The target is the regulatory protein RecX from Nitrospinota, possibly a single domain of it.

Target sequence: MPDDDALKQARNRALRFLTYRDRTEREMRTYLLGKDFDAPTVDLVVDYLKRLGYLDDTRFALQWGRYRIETKRFGRFRLQQDLRLKGLADSIVGETLRQLYGEVDEKELAREAAESKLVKWKNLDKQKQRQRLAGFLQRKGFTSEIVFDTVERLIPY

Starting binder: MKLSKEEIDKRYKELRERFDKVYKMIENAEKGSLEAFKAFKKEAEELLKALRAEPEYEPLLRYAETMVPALGIMMKDLLEAKAKR

This is the structural model for those sequences.
């Protein structure tokens, strides 16, 4: 069993860390190990925080994913990348994408992002507009089918 | 009471500063820690009530909701340590 004082110190550090923002389990483990707490102590604190609901990777993924879609209008490939970078397990990433893009129409999301951006290119010729828009939507993480359909819909020949 | 985004951000920043101060007081077992914690708790609960009324502030609500329990656990440990002496 970890030392009682070390366990309390790790718990206090973890609770303080959570007051700044929500964290994934991986982020919390990395943080506590970086503070030189041993692995048994970190395990007990993480389990404690999970039991209390202070750590919940599914909740994190859904809240972060909704925020990114609302503010950045990400397609599924970019959101997948962002969620993986947060340290979320592939099963949680997959479930989150399925739920979120079942709630929002990814094709409409692409159209909205495209219309917002296209105003900036209205003085370019049509081929340059199409090229710029396709690159933009690709970087937003939309599927090739959605990128193509959106460009054809908004900037037809 | 409906607060603007700027007022919420200001009140959250003030609450954050007060949290850090009380955290250090309890960590150092300073005189007045219990009184400071009780005052913090009252003010934190007022802001939480306003945040719960506004769904768009859900992330701030989550963060602020951990502040009172974090200090409370530390305060309980401090009181228990003093009772043993």
């Amino acid at each position: 069993m970890p030392d009682d004082d070390a366990l309390k110190q790790a718990r206090n550090r973890a609770l303080r860390f959570l007051t700044y923002r929500d964290r994934t389990e991986r982020e919390m483990r990395t943080y506590l190990l970086g503070k030189d707490f041993d692995a048994p102590t970190v395990d007990l604190v993480v389990d404690y925080l999970k039991r209390l609901g202070y750590l919940d990777d599914t909740r994190f993924a859904l809240q972060w994913g909704r925020y990114r879609i609302e503010t950045k209008r990400f397609g599924r490939f970019r959101l997948q990348q962002d969620l993986r970078l947060k340290g979320l397990a592939d099963s949680i990433v997959g479930e989150t994408l399925r739920q979120l893009y079942g709630e929002v129409d990814e094709k409409e999301l692409a159209r909205e992002a495209a219309e917002s951006k296209l105003v900036k290119w209205k003085n370019l010729d049509k081929q340059k507009q199409r090229q710029r828009l396709a690159g933009f939507l690709q970087r937003k993480g939309f599927t090739s089918e959605i990128v193509f359909d959106t460009v054809e819909r908004l900037i037809p020949y | 009471m409906k607060l603007s985004k700027e007022e919420i951000d200001k009140r959250y920043k003030e609450l954050r500063e007060r949290f850090d101060k009380v955290y250090k007081m309890i960590e150092n077992a300073e005189k007045g820690s219990l009184e400071a914690f009780k005052a913090f708790k009252k003010e934190a609960e007022e802001l939480l009530k306003a945040l719960r009324a506004e769904p768009e502030y859900e992330p701030l609500l989550r963060y602020a909701e951990t502040m009172v329990p974090a200090l409370g656990i530390m305060m309980k440990d401090l009181l228990e340590a003093k009772a043993k002496r």

All structures and binding effects described here are predicted by computation, and none is measured in a laboratory.

Step 1 is R16Q, in helix 1 of the binder. The arginine hydrogen-bonds to the side chain and backbone of target T19 and rests against target T19 and Y20. The mutation is expected to lower affinity for the target. The variant has no reliable pose, so its contacts are unknown, but the shorter, neutral glutamine may be a poorer anchor. The starting design remains the reference, the best so far.

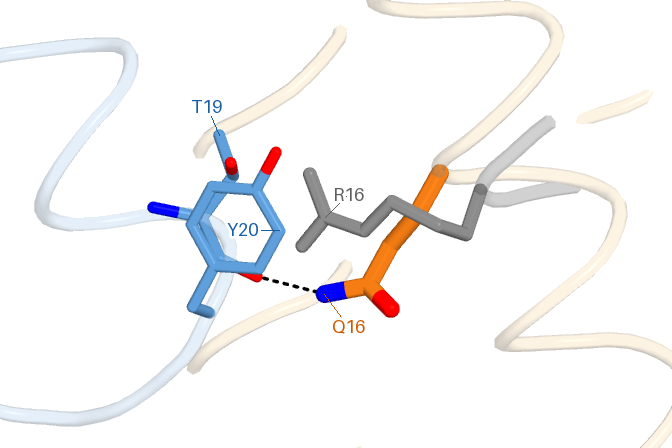
R16Q beside target T19 and Y20, with the old side chain in gray, the new one in orange and target residues in blue. The close-ups each come from a single predicted structure, whose polar contacts are dashed; the discussion ignores those that don't recur across predictions.

Step 2 is Y63R, in helix 3, where the tyrosine lies against target Y20, R21 and D22. For this variant, we'd expect binding to be stronger than the reference's. The arginine keeps only the Y20 contact. Elsewhere, binder Y23 gains a hydrogen bond to the backbone of target N12, binder I73 reaches target L15, and binder T66 leaves target Y54. Removing a rigid ring may let the helices settle differently. Y63R is carried forward into the reference.

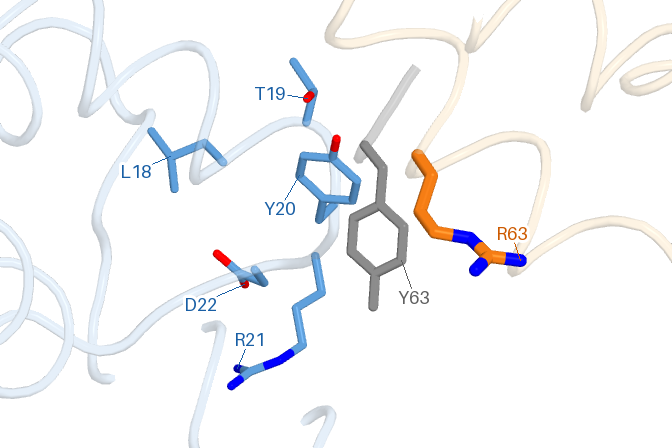
Y63R with target L18, T19, Y20, R21 and D22.

Step 3 is I73L, replacing a helix 3 isoleucine that touches target R11 and L15. Following the mutation, the modelled complex is about equally stable. Leucine only grazes target N12 and L15. Binder E65 picks up target Y54 and binder T66 picks up target L15 and L18, while binder Y23 and R62 lose their hydrogen bonds to target N12 and Q63, respectively. The gains and losses may cancel, and the reference stands.

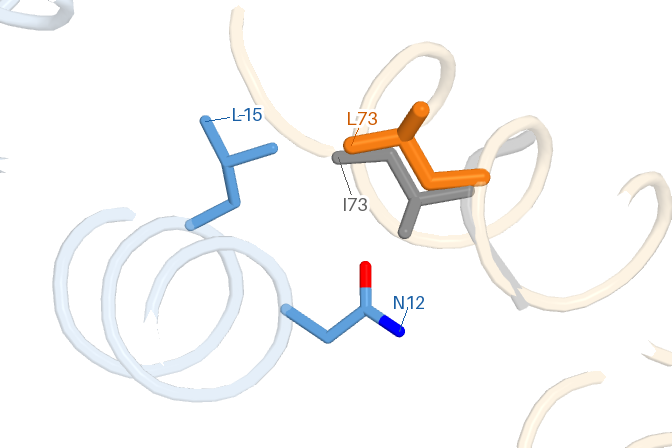
I73L near target N12 and L15, with the old binder superimposed on the new pose.

Step 4 is R16L, again removing the binder arginine that bonds to target T19 and covers target T19 and Y20. Against the reference, the prediction comes out far worse. Leucine touches only target Y20, and its hydrocarbon side chain cannot form hydrogen bonds. Binder R62, R63 and I73 also lose contacts, which suggests that this helix 1 position helps seat helix 3 as well. The mutation is dropped.

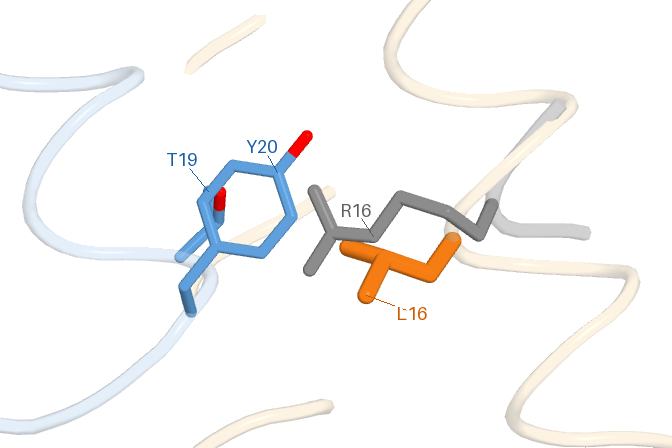
R16L with target T19 and Y20.

Step 5 is F19I, at a helix 1 phenylalanine that sits against target T19. Predicted binding is sharply down versus the reference. No dependable pose emerges. Isoleucine is hydrophobic too, but it is shorter and branches close to the backbone, so it probably cannot fill the space of a flat ring. The binder keeps F19.

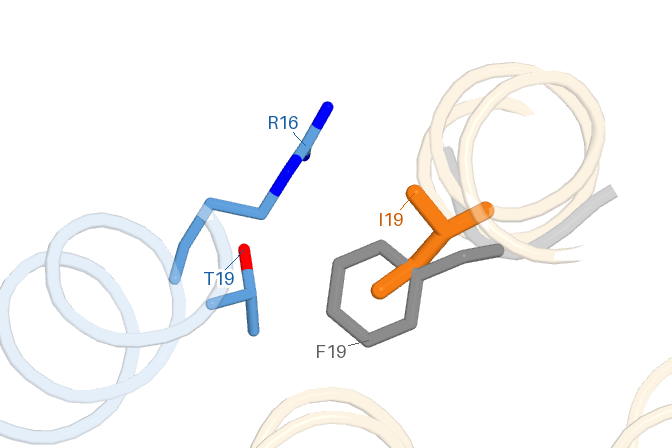
F19I with target R16 and T19.

Step 6 is D20W, in helix 1, where the aspartate forms a salt bridge with target R16. This mutation is expected to lower affinity greatly. The binder can no longer be placed with confidence. Tryptophan removes the negative charge and adds considerable bulk, and either change could be responsible. D20 stays in the binder.

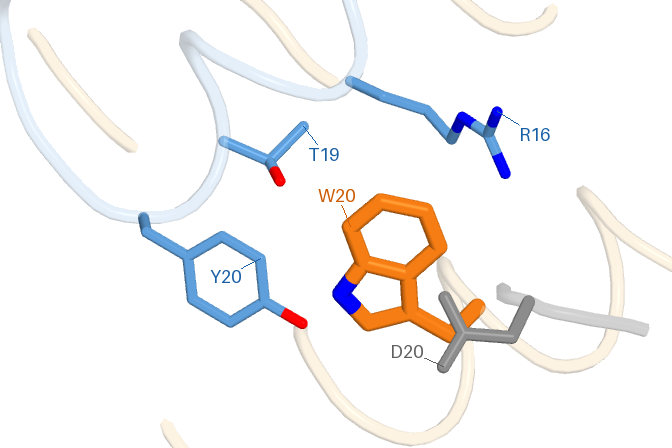
D20W with target R16, T19 and Y20.

Step 7 repeats R16Q, now on the reference carrying Y63R, whose arginine at 16 still bonds to target T19 and contacts target T19 and Y20. We'd expect weaker binding than the reference's. This time there is a usable pose, and glutamine keeps both hydrogen bonds and the Y20 contact. It loses the packing against target T19, and binder R62, R63 and I73 each shed a contact, although binder T66 regains target Y54. Hydrogen bonding alone thus seems insufficient, and arginine's length or charge probably matters too. The reference is unchanged.

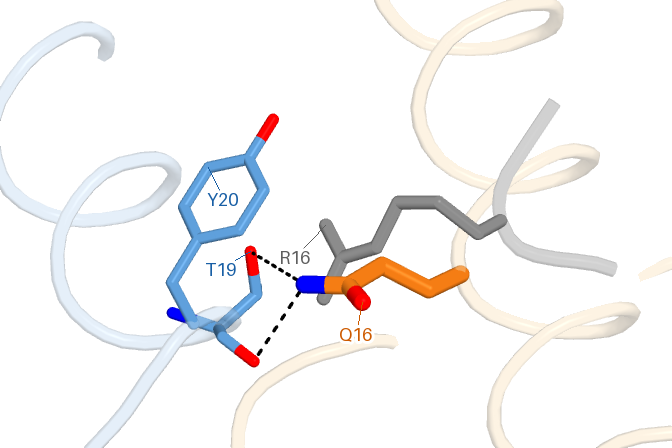
R16Q in the Y63R background, with target T19 and Y20.

Step 8 is F19H, returning to the binder ring that rests on target T19. Following this mutation, the complex is predicted to be much less stable. The pose is too uncertain to give contacts. Histidine retains a flat ring but is smaller and more polar. Taken with F19I, this suggests that the site needs a side chain that is both large and nonpolar, with a ring like phenylalanine's. The variant is set aside.

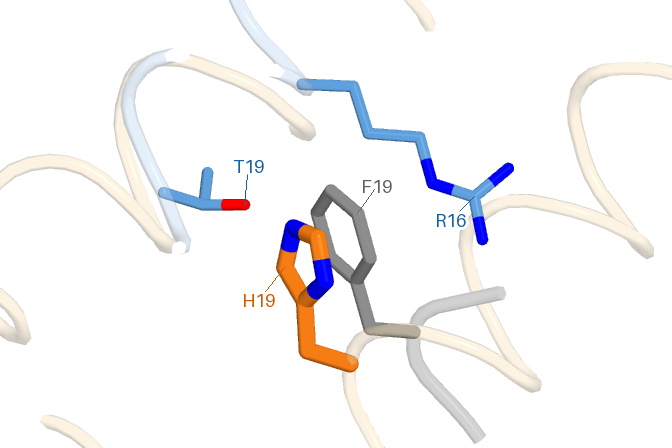
F19H with target R16 and T19.

Step 9 is M67Y, at a helix 3 methionine that also contacts target T19. The computed result is far worse than the reference. Tyrosine still touches T19, but binder R62 loses its hold on target Q63, and binder R16 now lies near target R16, bringing two positive charges together. A stiff, wide ring may shift the binder where flexible methionine can adapt, though these contact changes do not fully explain so large a drop. M67 is retained.

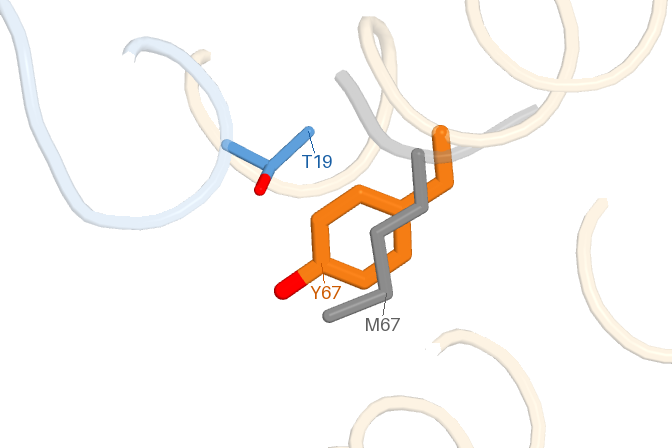
M67Y with target T19.

Step 10 is T66I, in helix 3, where the threonine touches only target T19. Predicted binding is up versus the reference. Isoleucine keeps T19 and adds target L18 and Y54, while binder R62 and I73 give up packing against target Q63 and L15, respectively. Isoleucine branches like threonine but trades the hydroxyl for a longer hydrocarbon arm, which likely suits this hydrophobic patch better. T66I joins Y63R in the reference.

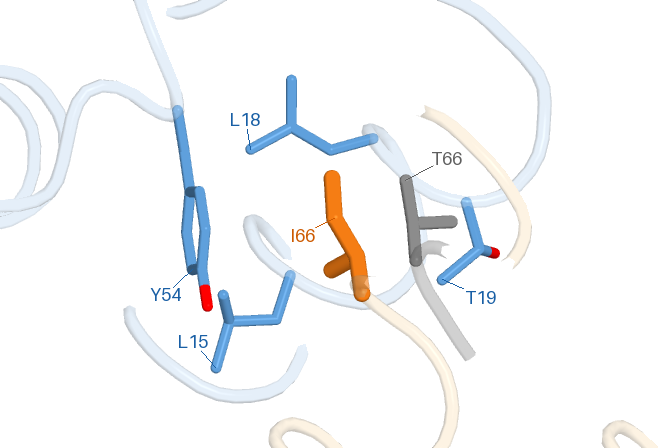
T66I with target L15, L18, T19 and Y54.

Step 11 is Y23F, in helix 1. The tyrosine hydrogen-bonds to the backbone of target N12 and leans on target R16. The mutation is expected to leave affinity essentially intact. Phenylalanine lacks the hydroxyl but packs against both residues, and binder E27 gains a salt bridge with target R13. Meanwhile binder R16 loses its hydrogen bonds to target T19, and binder R63 leaves target Y20. The hydroxyl appears dispensable, though compensating changes may hide its value. The reference keeps Y23.

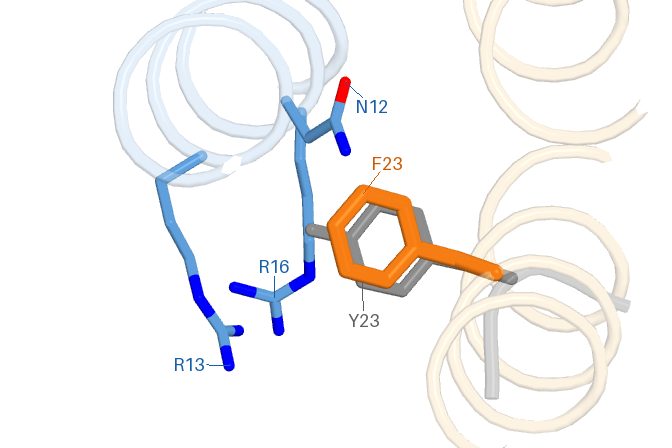
Y23F with target N12, R13 and R16.

Step 12 is I73V, at a binder position that now contacts only target R11. For this variant, we'd expect binding on par with the reference's. Valine makes the same contact with one carbon fewer, and nothing else changes. Since leucine is also tolerated, the exact shape of the aliphatic side chain seems to matter little here. The mutation is not adopted.

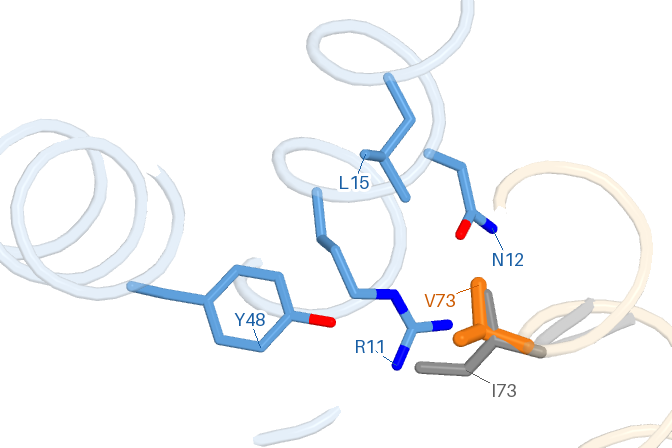
I73V with target R11, N12, L15 and Y48.

Step 13 is R62S, in helix 3, where the arginine lies against target R59, close to its like charge. Following the mutation, the predicted complex is about as stable as before. Serine makes no persistent contact with the target. Relief from repulsion may offset the lost packing, or the position may simply contribute little. The reference keeps R62.

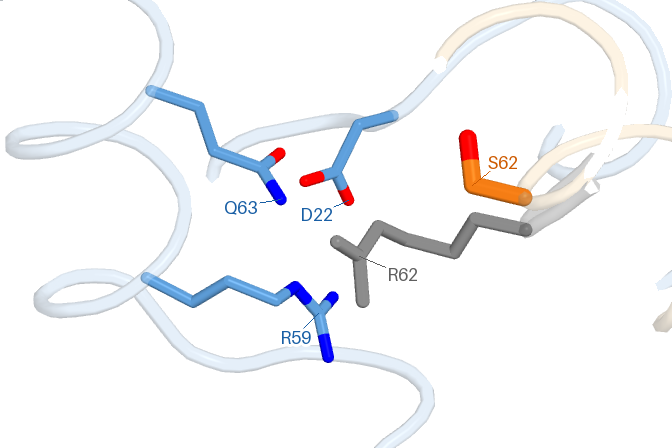
R62S with target D22, R59 and Q63.

Step 14 is R63I, replacing the binder arginine that now touches target T19, Y20 and R21. Against the reference, the prediction is roughly equivalent. Isoleucine holds on to T19 and R21 and lets go of Y20. A positive charge therefore seems unnecessary here, and the benefit of Y63R may come mostly from removing the tyrosine ring. R63 remains in the binder.

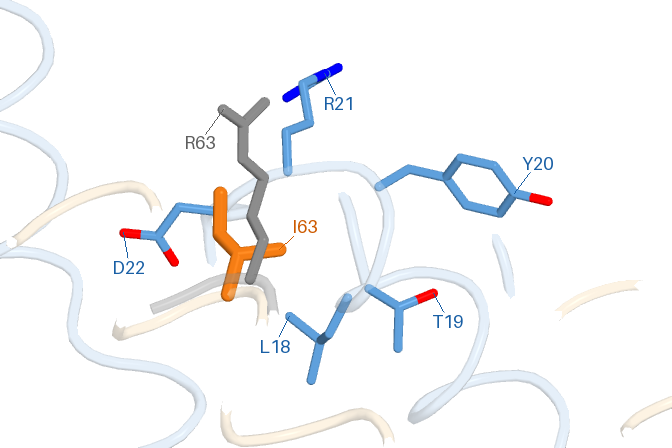
R63I with target L18, T19, Y20, R21 and D22.

Step 15 is A70D, at a helix 3 alanine that meets target L15. Predicted binding is far below the reference's. The variant yields no trustworthy pose. Aspartate would press a larger, charged group against a leucine, with the cost of shedding water and no charge partner in that leucine to repay it. This is a likely cause, though size and charge are not tested separately. The mutation is discarded.

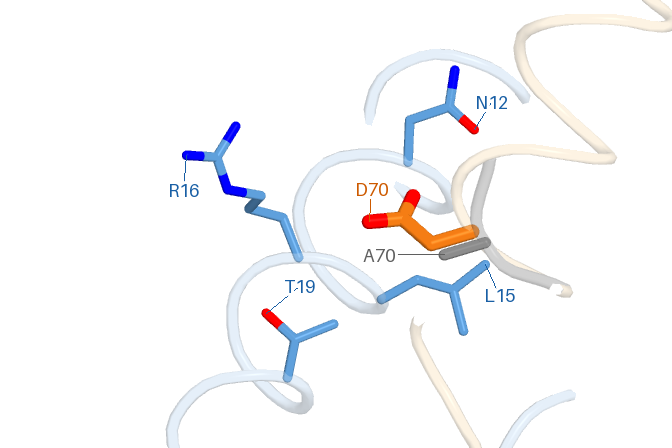
A70D with target N12, L15, R16 and T19.

Step 16 is Y23E, revisiting the binder tyrosine that bonds to the backbone of target N12 and lies on target R16. The mutation is expected to reduce affinity. Glutamate keeps the R16 contact and forms a salt bridge with it, but no longer reaches N12. Binder F19 also loses target R16, and binder D20 loses a hydrogen bond to target Y20. Given that phenylalanine is tolerated, an aromatic ring against this arginine seems worth more than a second acid beside binder D20. The reference stands.

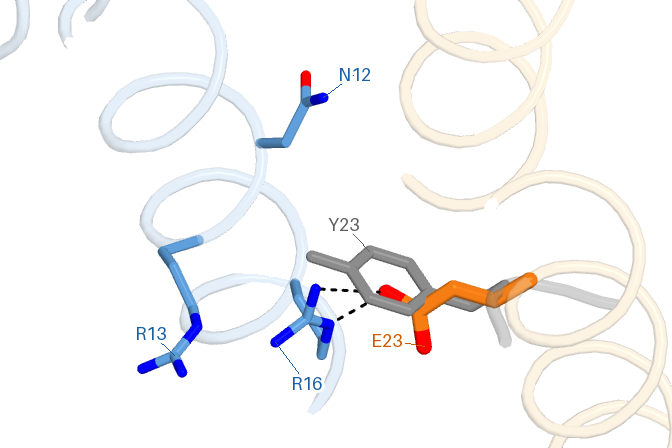
Y23E with target N12, R13 and R16.

Step 17 is P69Y, in helix 3, where the proline only brushes target Y54. For this variant, we'd expect binding to be stronger than the reference's. Tyrosine contacts target L15, Y48, L52 and Y54 and hydrogen-bonds to Y48. Binder I66 also gains target L15, while binder D20 and R63 lose their interactions with target Y20. The ring likely fills a hydrophobic patch that proline leaves mostly uncovered, and removing a proline may also steady the helix. P69Y is carried forward.

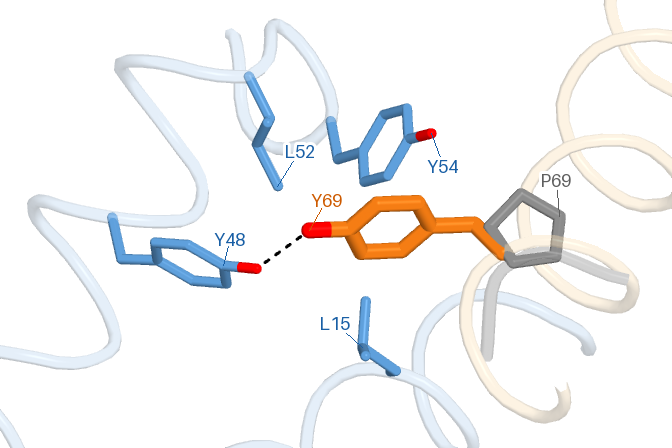
P69Y with target L15, Y48, L52 and Y54.

The best design overall combines Y63R, T66I and P69Y. It is predicted to bind far better than the starting design, and its interface is modelled with confidence.

Final binder: MKLSKEEIDKRYKELRERFDKVYKMIENAEKGSLEAFKAFKKEAEELLKALRAEPEYEPLLRRAEIMVYALGIMMKDLLEAKAKR

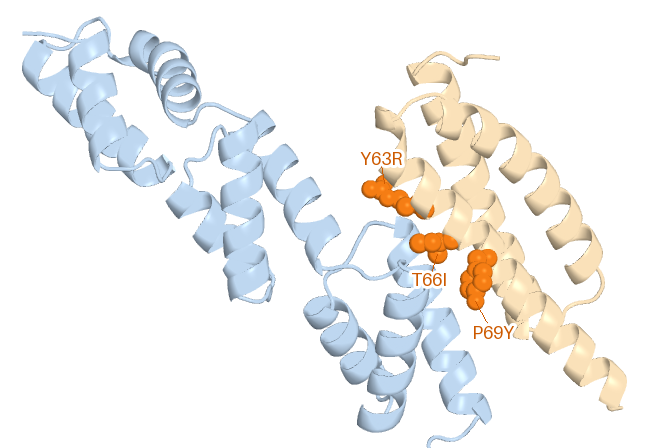
The whole final complex, with the target in pale blue, the binder in pale orange and the side chains that differ from the start as orange spheres.

For this target, the predictions favor a binder that grips the stretch from R16 to Y20 while covering the neighboring hydrophobic patch. In binder helix 1, that means arginine at 16 for target T19 and Y20, phenylalanine at 19 against target R16 and T19, aspartate at 20 paired with target R16, and tyrosine or phenylalanine at 23 against target N12 and R16. In helix 3, they favor isoleucine at 66 and tyrosine at 69 over the patch formed by target L15, L18, Y48, L52 and Y54, with flexible methionine at 67 and small, nonpolar alanine at 70.

Other binder positions appear more forgiving: 62 accepts arginine or serine, 63 arginine or isoleucine, and 73 isoleucine, leucine or valine. Binder M74 touches target N12 and binder D77 forms salt bridges with target K8 and R11, but neither is tested. The predictions argue against shorter side chains at binder 16, smaller or more polar ones at 19, tryptophan at 20, tyrosine at 63 or 67, and acidic residues at 23 or 70.